Mutating an antibody Fv against the DnaG Toprim domain

The target is the Toprim domain of DNA primase DnaG from Caldivirga maquilingensis: DTVIIVEGRADVVNLIKHGYRNVIAIEGASGGIPKTVIELSRRKTTIAFTDGDRGGEMILRELLKVADIDYIARAPP

The starting antibody Fv: VH: QVQLQESGPGLVKPSQTLSLTCSFSGFFPGMEVISLGWIRQPSGKGLEWLAHIDREDDKYYNPSLKSRLTISKDTSKNQVSLKITSVTAADTAVYFCARVGINRPTVKSWGQGTLVTVSS VL: DIQMTQSTSSLSASVGDRVTITCRASQSIGNYVNWYQQKPGKAVKLLIYWASNLRSGVPSRFSGSGSGTDYTLTISSLQQEDFATYFCQQDYSDSLTFGQGTKLEIK

Binder residues carry H: for the heavy chain or L: for the light chain, and residues without a prefix belong to the target. Numbering is sequential along each chain.

The site includes a hydrophobic patch formed by Ile4, Leu15, Tyr20, Ile47, Phe49 and Ala73, which CDR-H1 covers. That loop also pairs with the backbone of Asp70 and Ile72. CDR-H2 faces Leu64, Ile72 and Arg74, CDR-H3 meets the acidic Asp68 and Asp70, and the light chain lies against Arg42, Arg43 and Lys44.

Every binding outcome here is a prediction drawn from a modelled interface, and neither structures nor outcomes are measured. Each candidate is built from and compared with the parent, the best design so far.

1. Q: What does H:F27S + H:F28G do to the starting design? A: Predicted binding is greatly reduced, and the parent stays. H:Phe27 rests against Thr2, Ile4, Tyr20 and Ile47, while H:Phe28 spans the hydrophobic patch. Neither serine nor glycine keeps a lasting contact. Uncovering this nonpolar surface probably explains the loss, although the share of each mutation is unknown.

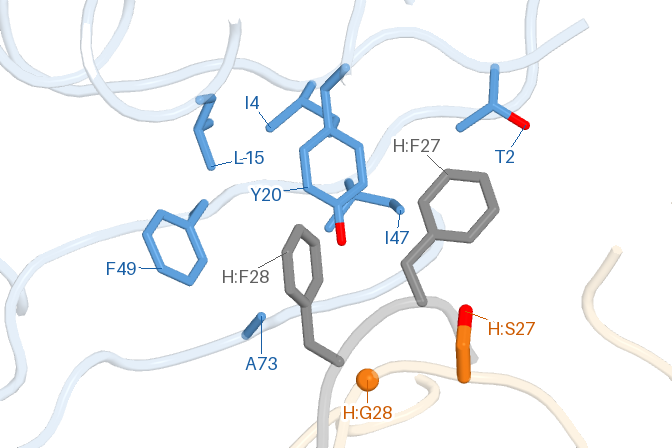
H:F27S + H:F28G, with old side chains in gray and new in orange, beside target Tyr20, Ile47, Phe49 and their neighbours in blue. The close-ups each come from a single predicted structure, whose polar contacts are dashed; only those that persist from model to model count as bonds in the text.

2. Q: How does H:I34A + H:R55Y fare? A: Predicted binding is improved, and this candidate becomes the parent. H:Ala34 gives up packing against Leu64 and Ile72 but retains the backbone hydrogen bond to Asp70. H:Tyr55 covers Leu64 and Ile72 as the arginine does, and it hydrogen-bonds to Arg74, where the arginine brings two positive charges together. Relief of that repulsion is a plausible reason for the gain, though neither mutation is tested alone.

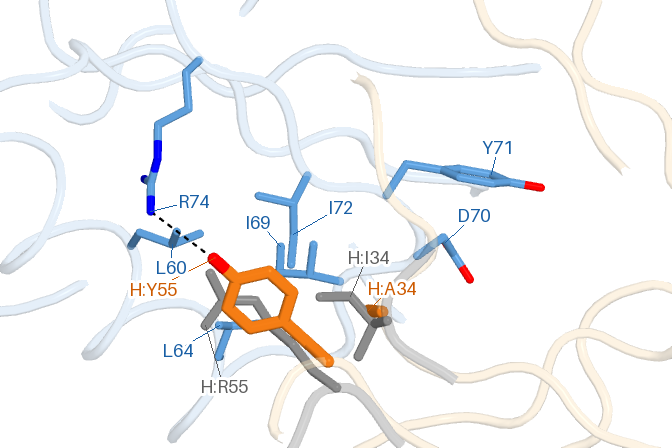
H:I34A + H:R55Y beside target Leu64, Asp70, Ile72 and Arg74.

3. Q: What follows from H:F28I + H:I102M? A: Predicted binding is essentially unchanged, so the parent is kept. H:Ile28 loses the ring's contact with Ile4 but still reaches Tyr20, Ile47, Phe49 and Ala73. H:Met102 holds on to Leu64 while letting go of Asp68 and Ile69. A branched hydrophobic side chain seems to cover enough of the patch in this setting.

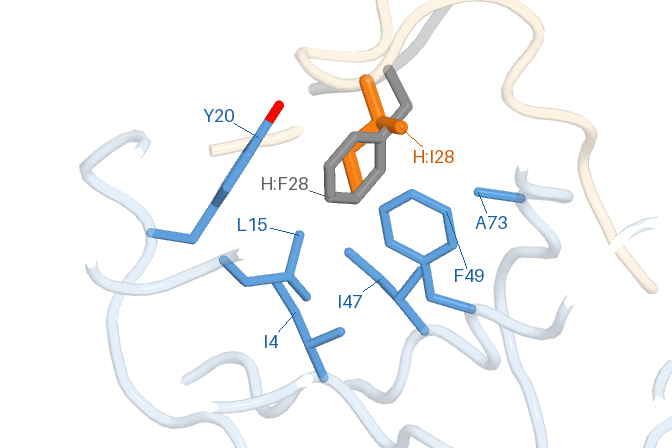
H:F28I among target Ile4, Tyr20, Ile47, Phe49 and Ala73.

4. Q: What is the effect of H:M31Y + H:Y55K? A: The pair sharply reduces predicted binding and is dropped. H:Tyr31 touches Ile47 and Tyr71, just as methionine does. H:Lys55 stays against Leu64 and Ile72 but loses the hydrogen bond to Arg74. Returning a positive charge to this spot may be costly, and so may fitting a rigid ring at H:31.

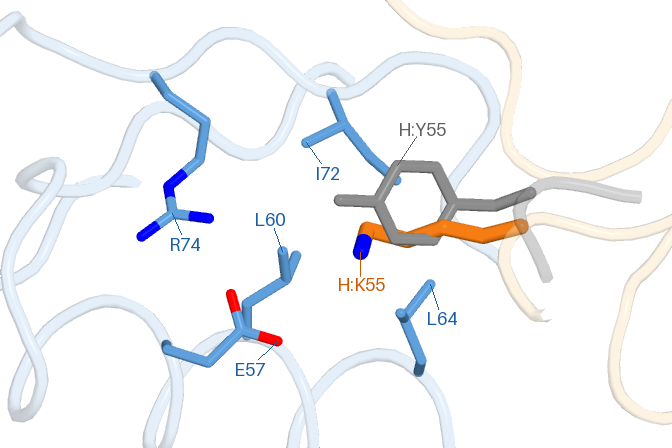
H:Y55K near target Leu64, Ile72 and Arg74.

5. Q: How does H:P29N + H:N103G compare with the parent? A: Predicted binding is about the same, and neither mutation is carried forward. Position H:29 has no persistent target contact with either residue. H:Asn103 hydrogen-bonds to the backbone of Lys65 and Asp68, whereas glycine only grazes Asp68. Those bonds appear to add little, perhaps because water can satisfy the same groups.

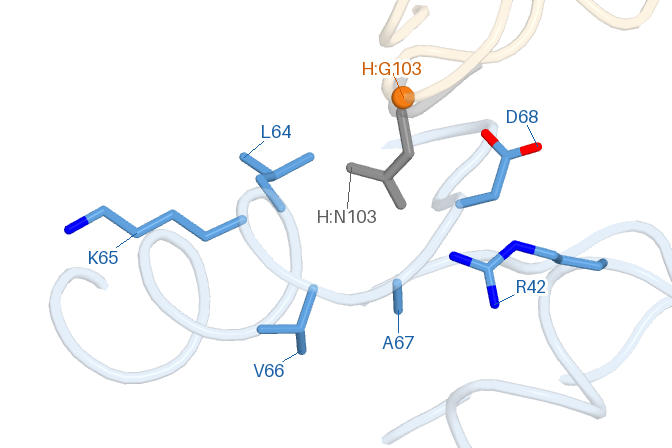
H:N103G beside target Lys65, Ala67 and Asp68.

6. Q: What happens with H:M31W + H:R99W? A: Predicted binding is greatly reduced, and the parent remains. In the parent, H:Met31 lies against Ile47 and Tyr71, while H:Arg99 forms a salt bridge with Asp70 and hydrogen bonds to Thr45 and Tyr71. The candidate cannot be placed reliably on the target, so its contacts are unknown. Crowding of Tyr71 by two bulky rings is one possible cause.

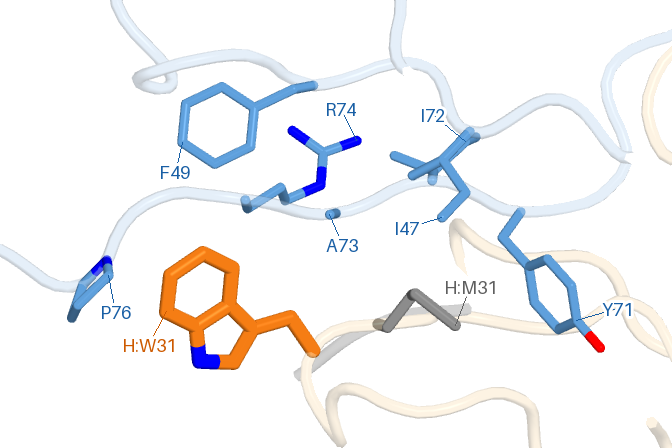
H:M31W with target Ile47, Phe49 and Tyr71.

7. Q: Where does H:R99T + L:R55G lead? A: It leaves predicted binding roughly unchanged and is not adopted. H:Thr99 still touches Tyr71 but lacks the arginine's hydrogen bonds and its salt bridge to Asp70. L:Gly55 gives up a bond to the Arg42 backbone and packing against Arg43 and Lys44. Either both arginines are dispensable, or gains elsewhere compensate, such as a bond from H:Lys108 to the Lys44 backbone.

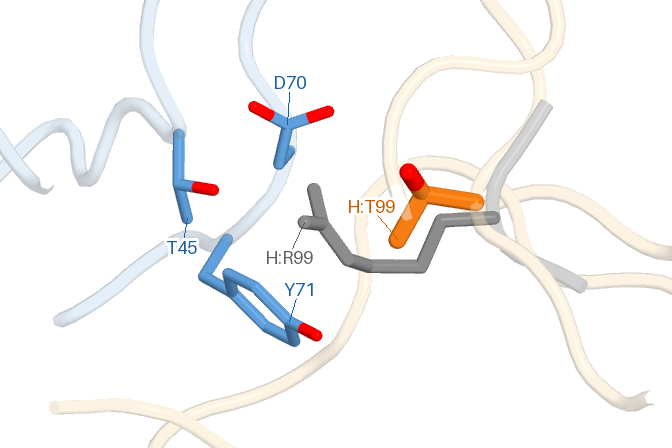
H:R99T beside target Thr45, Asp70 and Tyr71.

8. Q: What comes of H:R99N + L:S56G? A: The result is improved predicted binding, and both mutations pass into the parent. H:Asn99 loses Thr45 and Asp70 but still packs against Tyr71 and hydrogen-bonds to it. L:Gly56 keeps only the backbone bond to Arg43, which needs no side chain. Nearby, H:Lys108 gains a bond to the Lys44 backbone. A compact, neutral residue may suit H:99 because H:Lys108 already pairs with Asp70, but the glycine could also contribute.

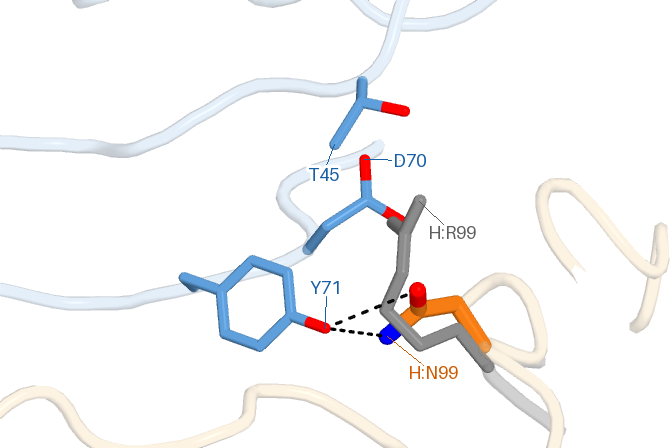
H:R99N beside target Thr45, Asp70 and Tyr71.

9. Q: How does the parent respond to H:Y55R + H:N99H? A: Predicted binding is reduced, so the candidate is set aside. H:Arg55 adds a salt bridge to Glu57 and contact with Leu60, yet again puts positive charge near Arg74. H:His99 hydrogen-bonds to Asp70 in place of Tyr71. The repulsion, the switched bond or both may outweigh the new contacts.

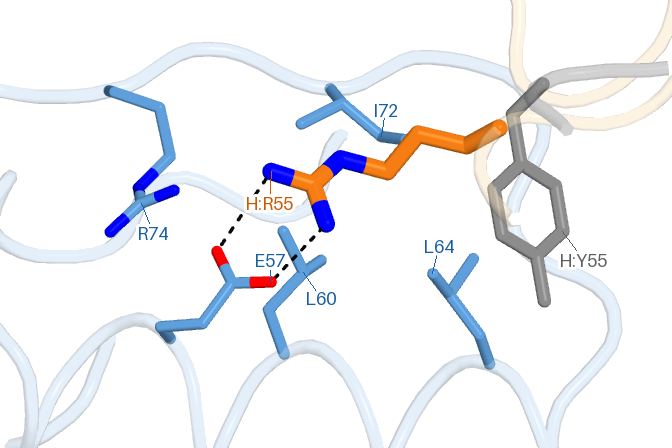
H:Y55R among target Glu57, Leu60, Leu64, Ile72 and Arg74.

10. Q: What does H:F27R + H:Y55W do? A: Predicted binding is effectively unchanged, and the parent stands. H:Arg27 preserves the backbone bond to Tyr20 but loses the ring's packing against Thr2, Ile4, Tyr20 and Ile47. H:Trp55 covers Leu64 and Ile72 as tyrosine does. Unless the tryptophan masks a loss, the ring at H:27 is optional, which points toward H:28 as the larger problem in candidate 1.

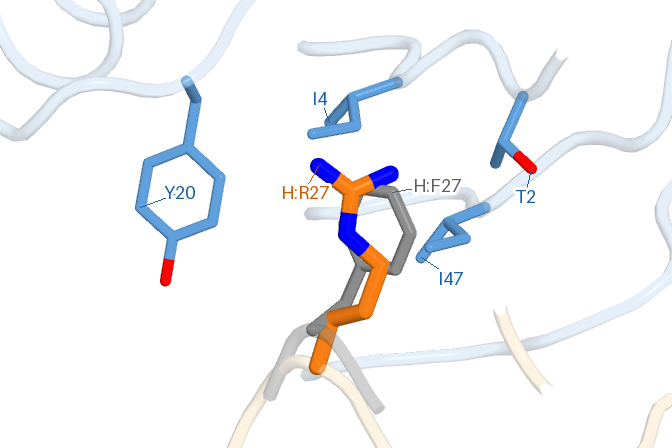
H:F27R next to target Thr2, Ile4, Tyr20 and Ile47.

11. Q: What is the outcome of H:F28S + L:R55N? A: Predicted binding is strongly reduced, and both mutations are discarded. H:Ser28 merely brushes Ala73, where phenylalanine also reaches Ile4, Tyr20, Ile47 and Phe49. L:Asn55 loses the arginine's hydrogen bonds and hardly meets Arg43. Since candidate 7 tolerates losing that arginine, the small polar residue on the hydrophobic patch is the likelier cause.

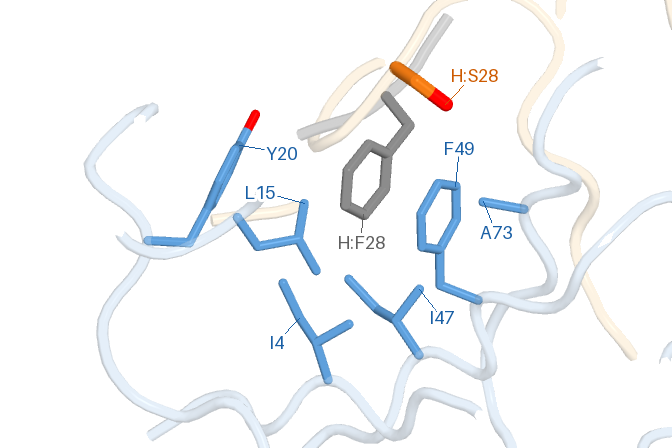
H:F28S among target Ile4, Tyr20, Ile47, Phe49 and Ala73.

12. Q: How does H:M31L + L:G56S turn out? A: With predicted binding about unchanged, the parent is retained. H:Leu31 keeps Tyr71 but no longer reaches Ile47. L:Ser56 adds packing against Arg43 and Lys44 and a hydrogen bond to Lys44. The two effects may each be small, or they may cancel.

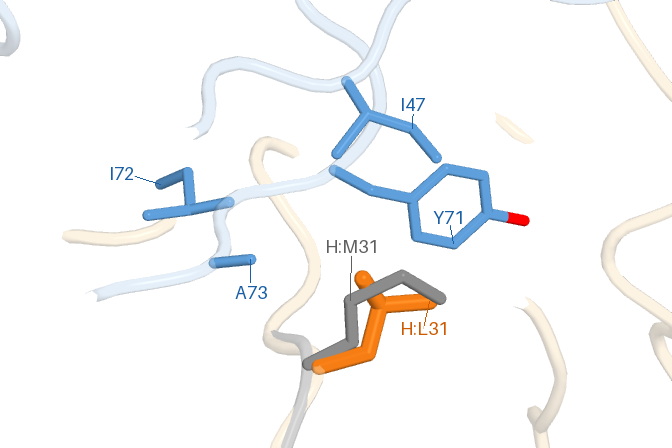
H:M31L near target Ile47 and Tyr71.

13. Q: What results from H:E32L + H:A34R? A: Predicted binding stays much the same, and the pair is not kept. The backbone bonds from H:32 to Ile72 and from H:34 to Asp70 both survive. H:Arg34 adds bonds to the backbone of Leu64 and Ile69, while H:Ile102 loses its contact with Leu64. These positions seem to work mainly through strand-like backbone pairing, which can accept very different side chains.

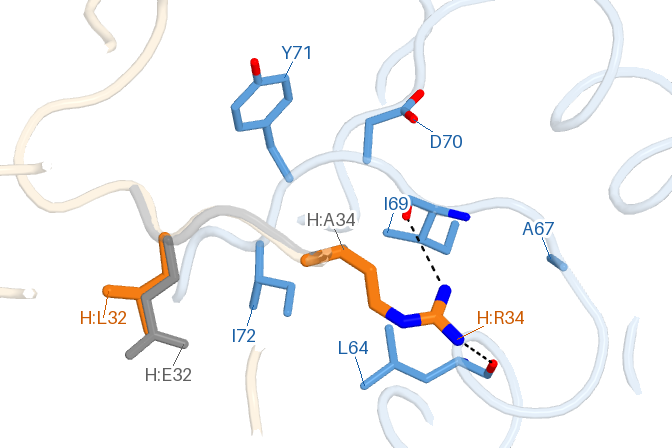
H:E32L + H:A34R alongside target Leu64, Ile69, Asp70 and Ile72.

14. Q: What happens with H:F27Y + H:S35R? A: Predicted binding is improved, making this candidate the parent. H:Tyr27 meets the same residues as phenylalanine, and H:Arg35, like serine, scarcely touches Asp70. The contacts at the mutated positions therefore do not explain the gain. A new salt bridge between H:Glu32 and Arg74 may help, as may longer-range attraction between H:Arg35 and the target's acidic loop.

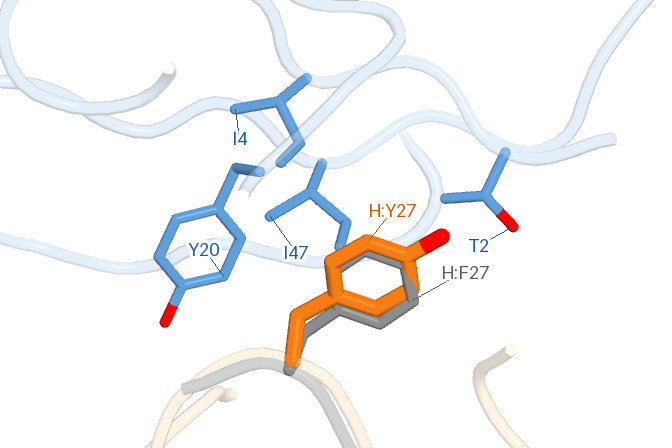
H:F27Y next to target Thr2, Ile4, Tyr20 and Ile47.

15. Q: How does H:M31Q + H:K108N fare? A: This pair reduces predicted binding, so the parent stays. H:Lys108 forms salt bridges with Asp68 and Asp70 and bonds to the backbone of Ser41, Lys44 and Asp68. The shorter, neutral asparagine offers only hydrogen bonds to the two aspartates. H:Gln31 also loses Ile47, so lost charge pairing and poorer nonpolar packing may both count.

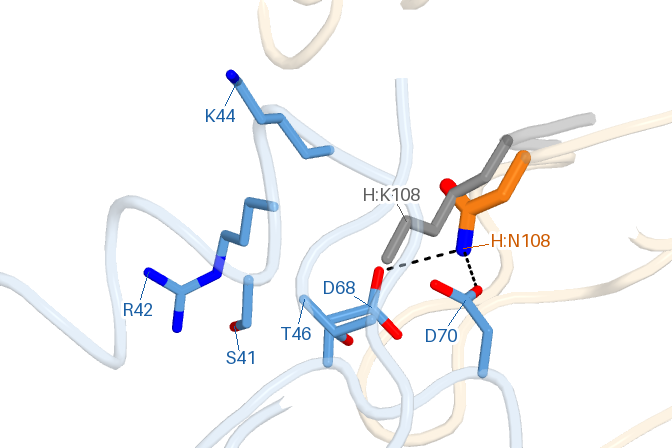
H:K108N among target Ser41, Lys44, Asp68 and Asp70.

16. Q: What is the effect of H:F28I + L:L96V? A: Predicted binding is reduced, and neither mutation is adopted. H:Ile28 covers most of the patch but misses Leu15. Elsewhere, H:Glu32 loses its salt bridge to Arg74 and H:Asn99 leaves Tyr71 for Asp70. Position L:96 has no stable target contact before or after. Because candidate 3 tolerates H:Ile28, either its cost depends on the parent or the valine acts indirectly.

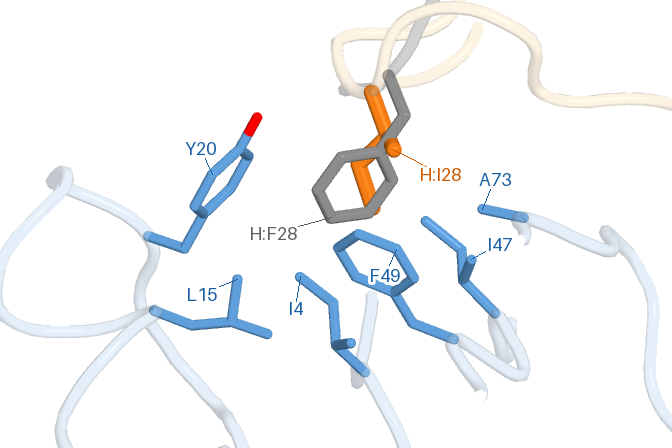
H:F28I among target Ile4, Leu15, Tyr20, Ile47 and Phe49.

Candidate 14 is the best design overall, with predicted binding greatly improved over the start and a confidently modelled interface. It carries H:F27Y + H:I34A + H:S35R + H:R55Y + H:R99N + L:S56G.

Its sequence: VH: QVQLQESGPGLVKPSQTLSLTCSFSGYFPGMEVARLGWIRQPSGKGLEWLAHIDYEDDKYYNPSLKSRLTISKDTSKNQVSLKITSVTAADTAVYFCANVGINRPTVKSWGQGTLVTVSS VL: DIQMTQSTSSLSASVGDRVTITCRASQSIGNYVNWYQQKPGKAVKLLIYWASNLRGGVPSRFSGSGSGTDYTLTISSLQQEDFATYFCQQDYSDSLTFGQGTKLEIK

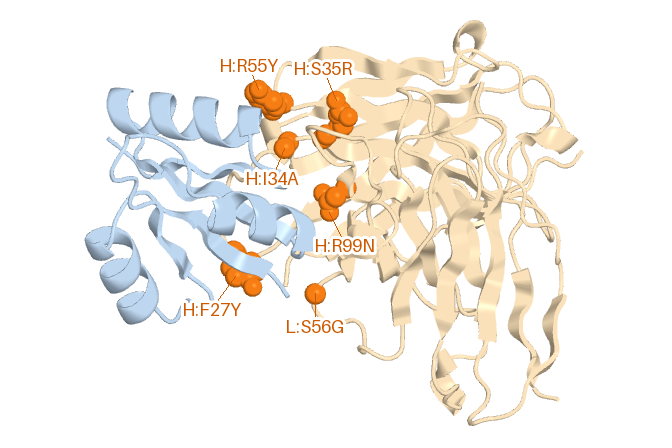
The final complex, with the target in pale blue, the binder in pale orange and the side chains that differ from the start as orange spheres.

What the target wants has to be inferred from paired mutations. The predictions favor a large hydrophobic residue at H:28, most reliably phenylalanine, on the patch around Ile47 and Phe49. They favor an uncharged aromatic at H:55, over Leu64 and Ile72, and lysine at H:108, between Asp68 and Asp70. Around Tyr71, they favor methionine or leucine at H:31 and a compact polar residue such as asparagine at H:99.

Backbone bonds from H:32, H:34 and L:56 complete the modelled interface and leave freedom in those side chains. Tyrosine at H:27 with arginine at H:35 is favored as a pair. The predictions argue against glycine or serine at H:28, positive charge at H:55 beside Arg74, bulky rings at H:31 and H:99, and loss of the charge at H:108.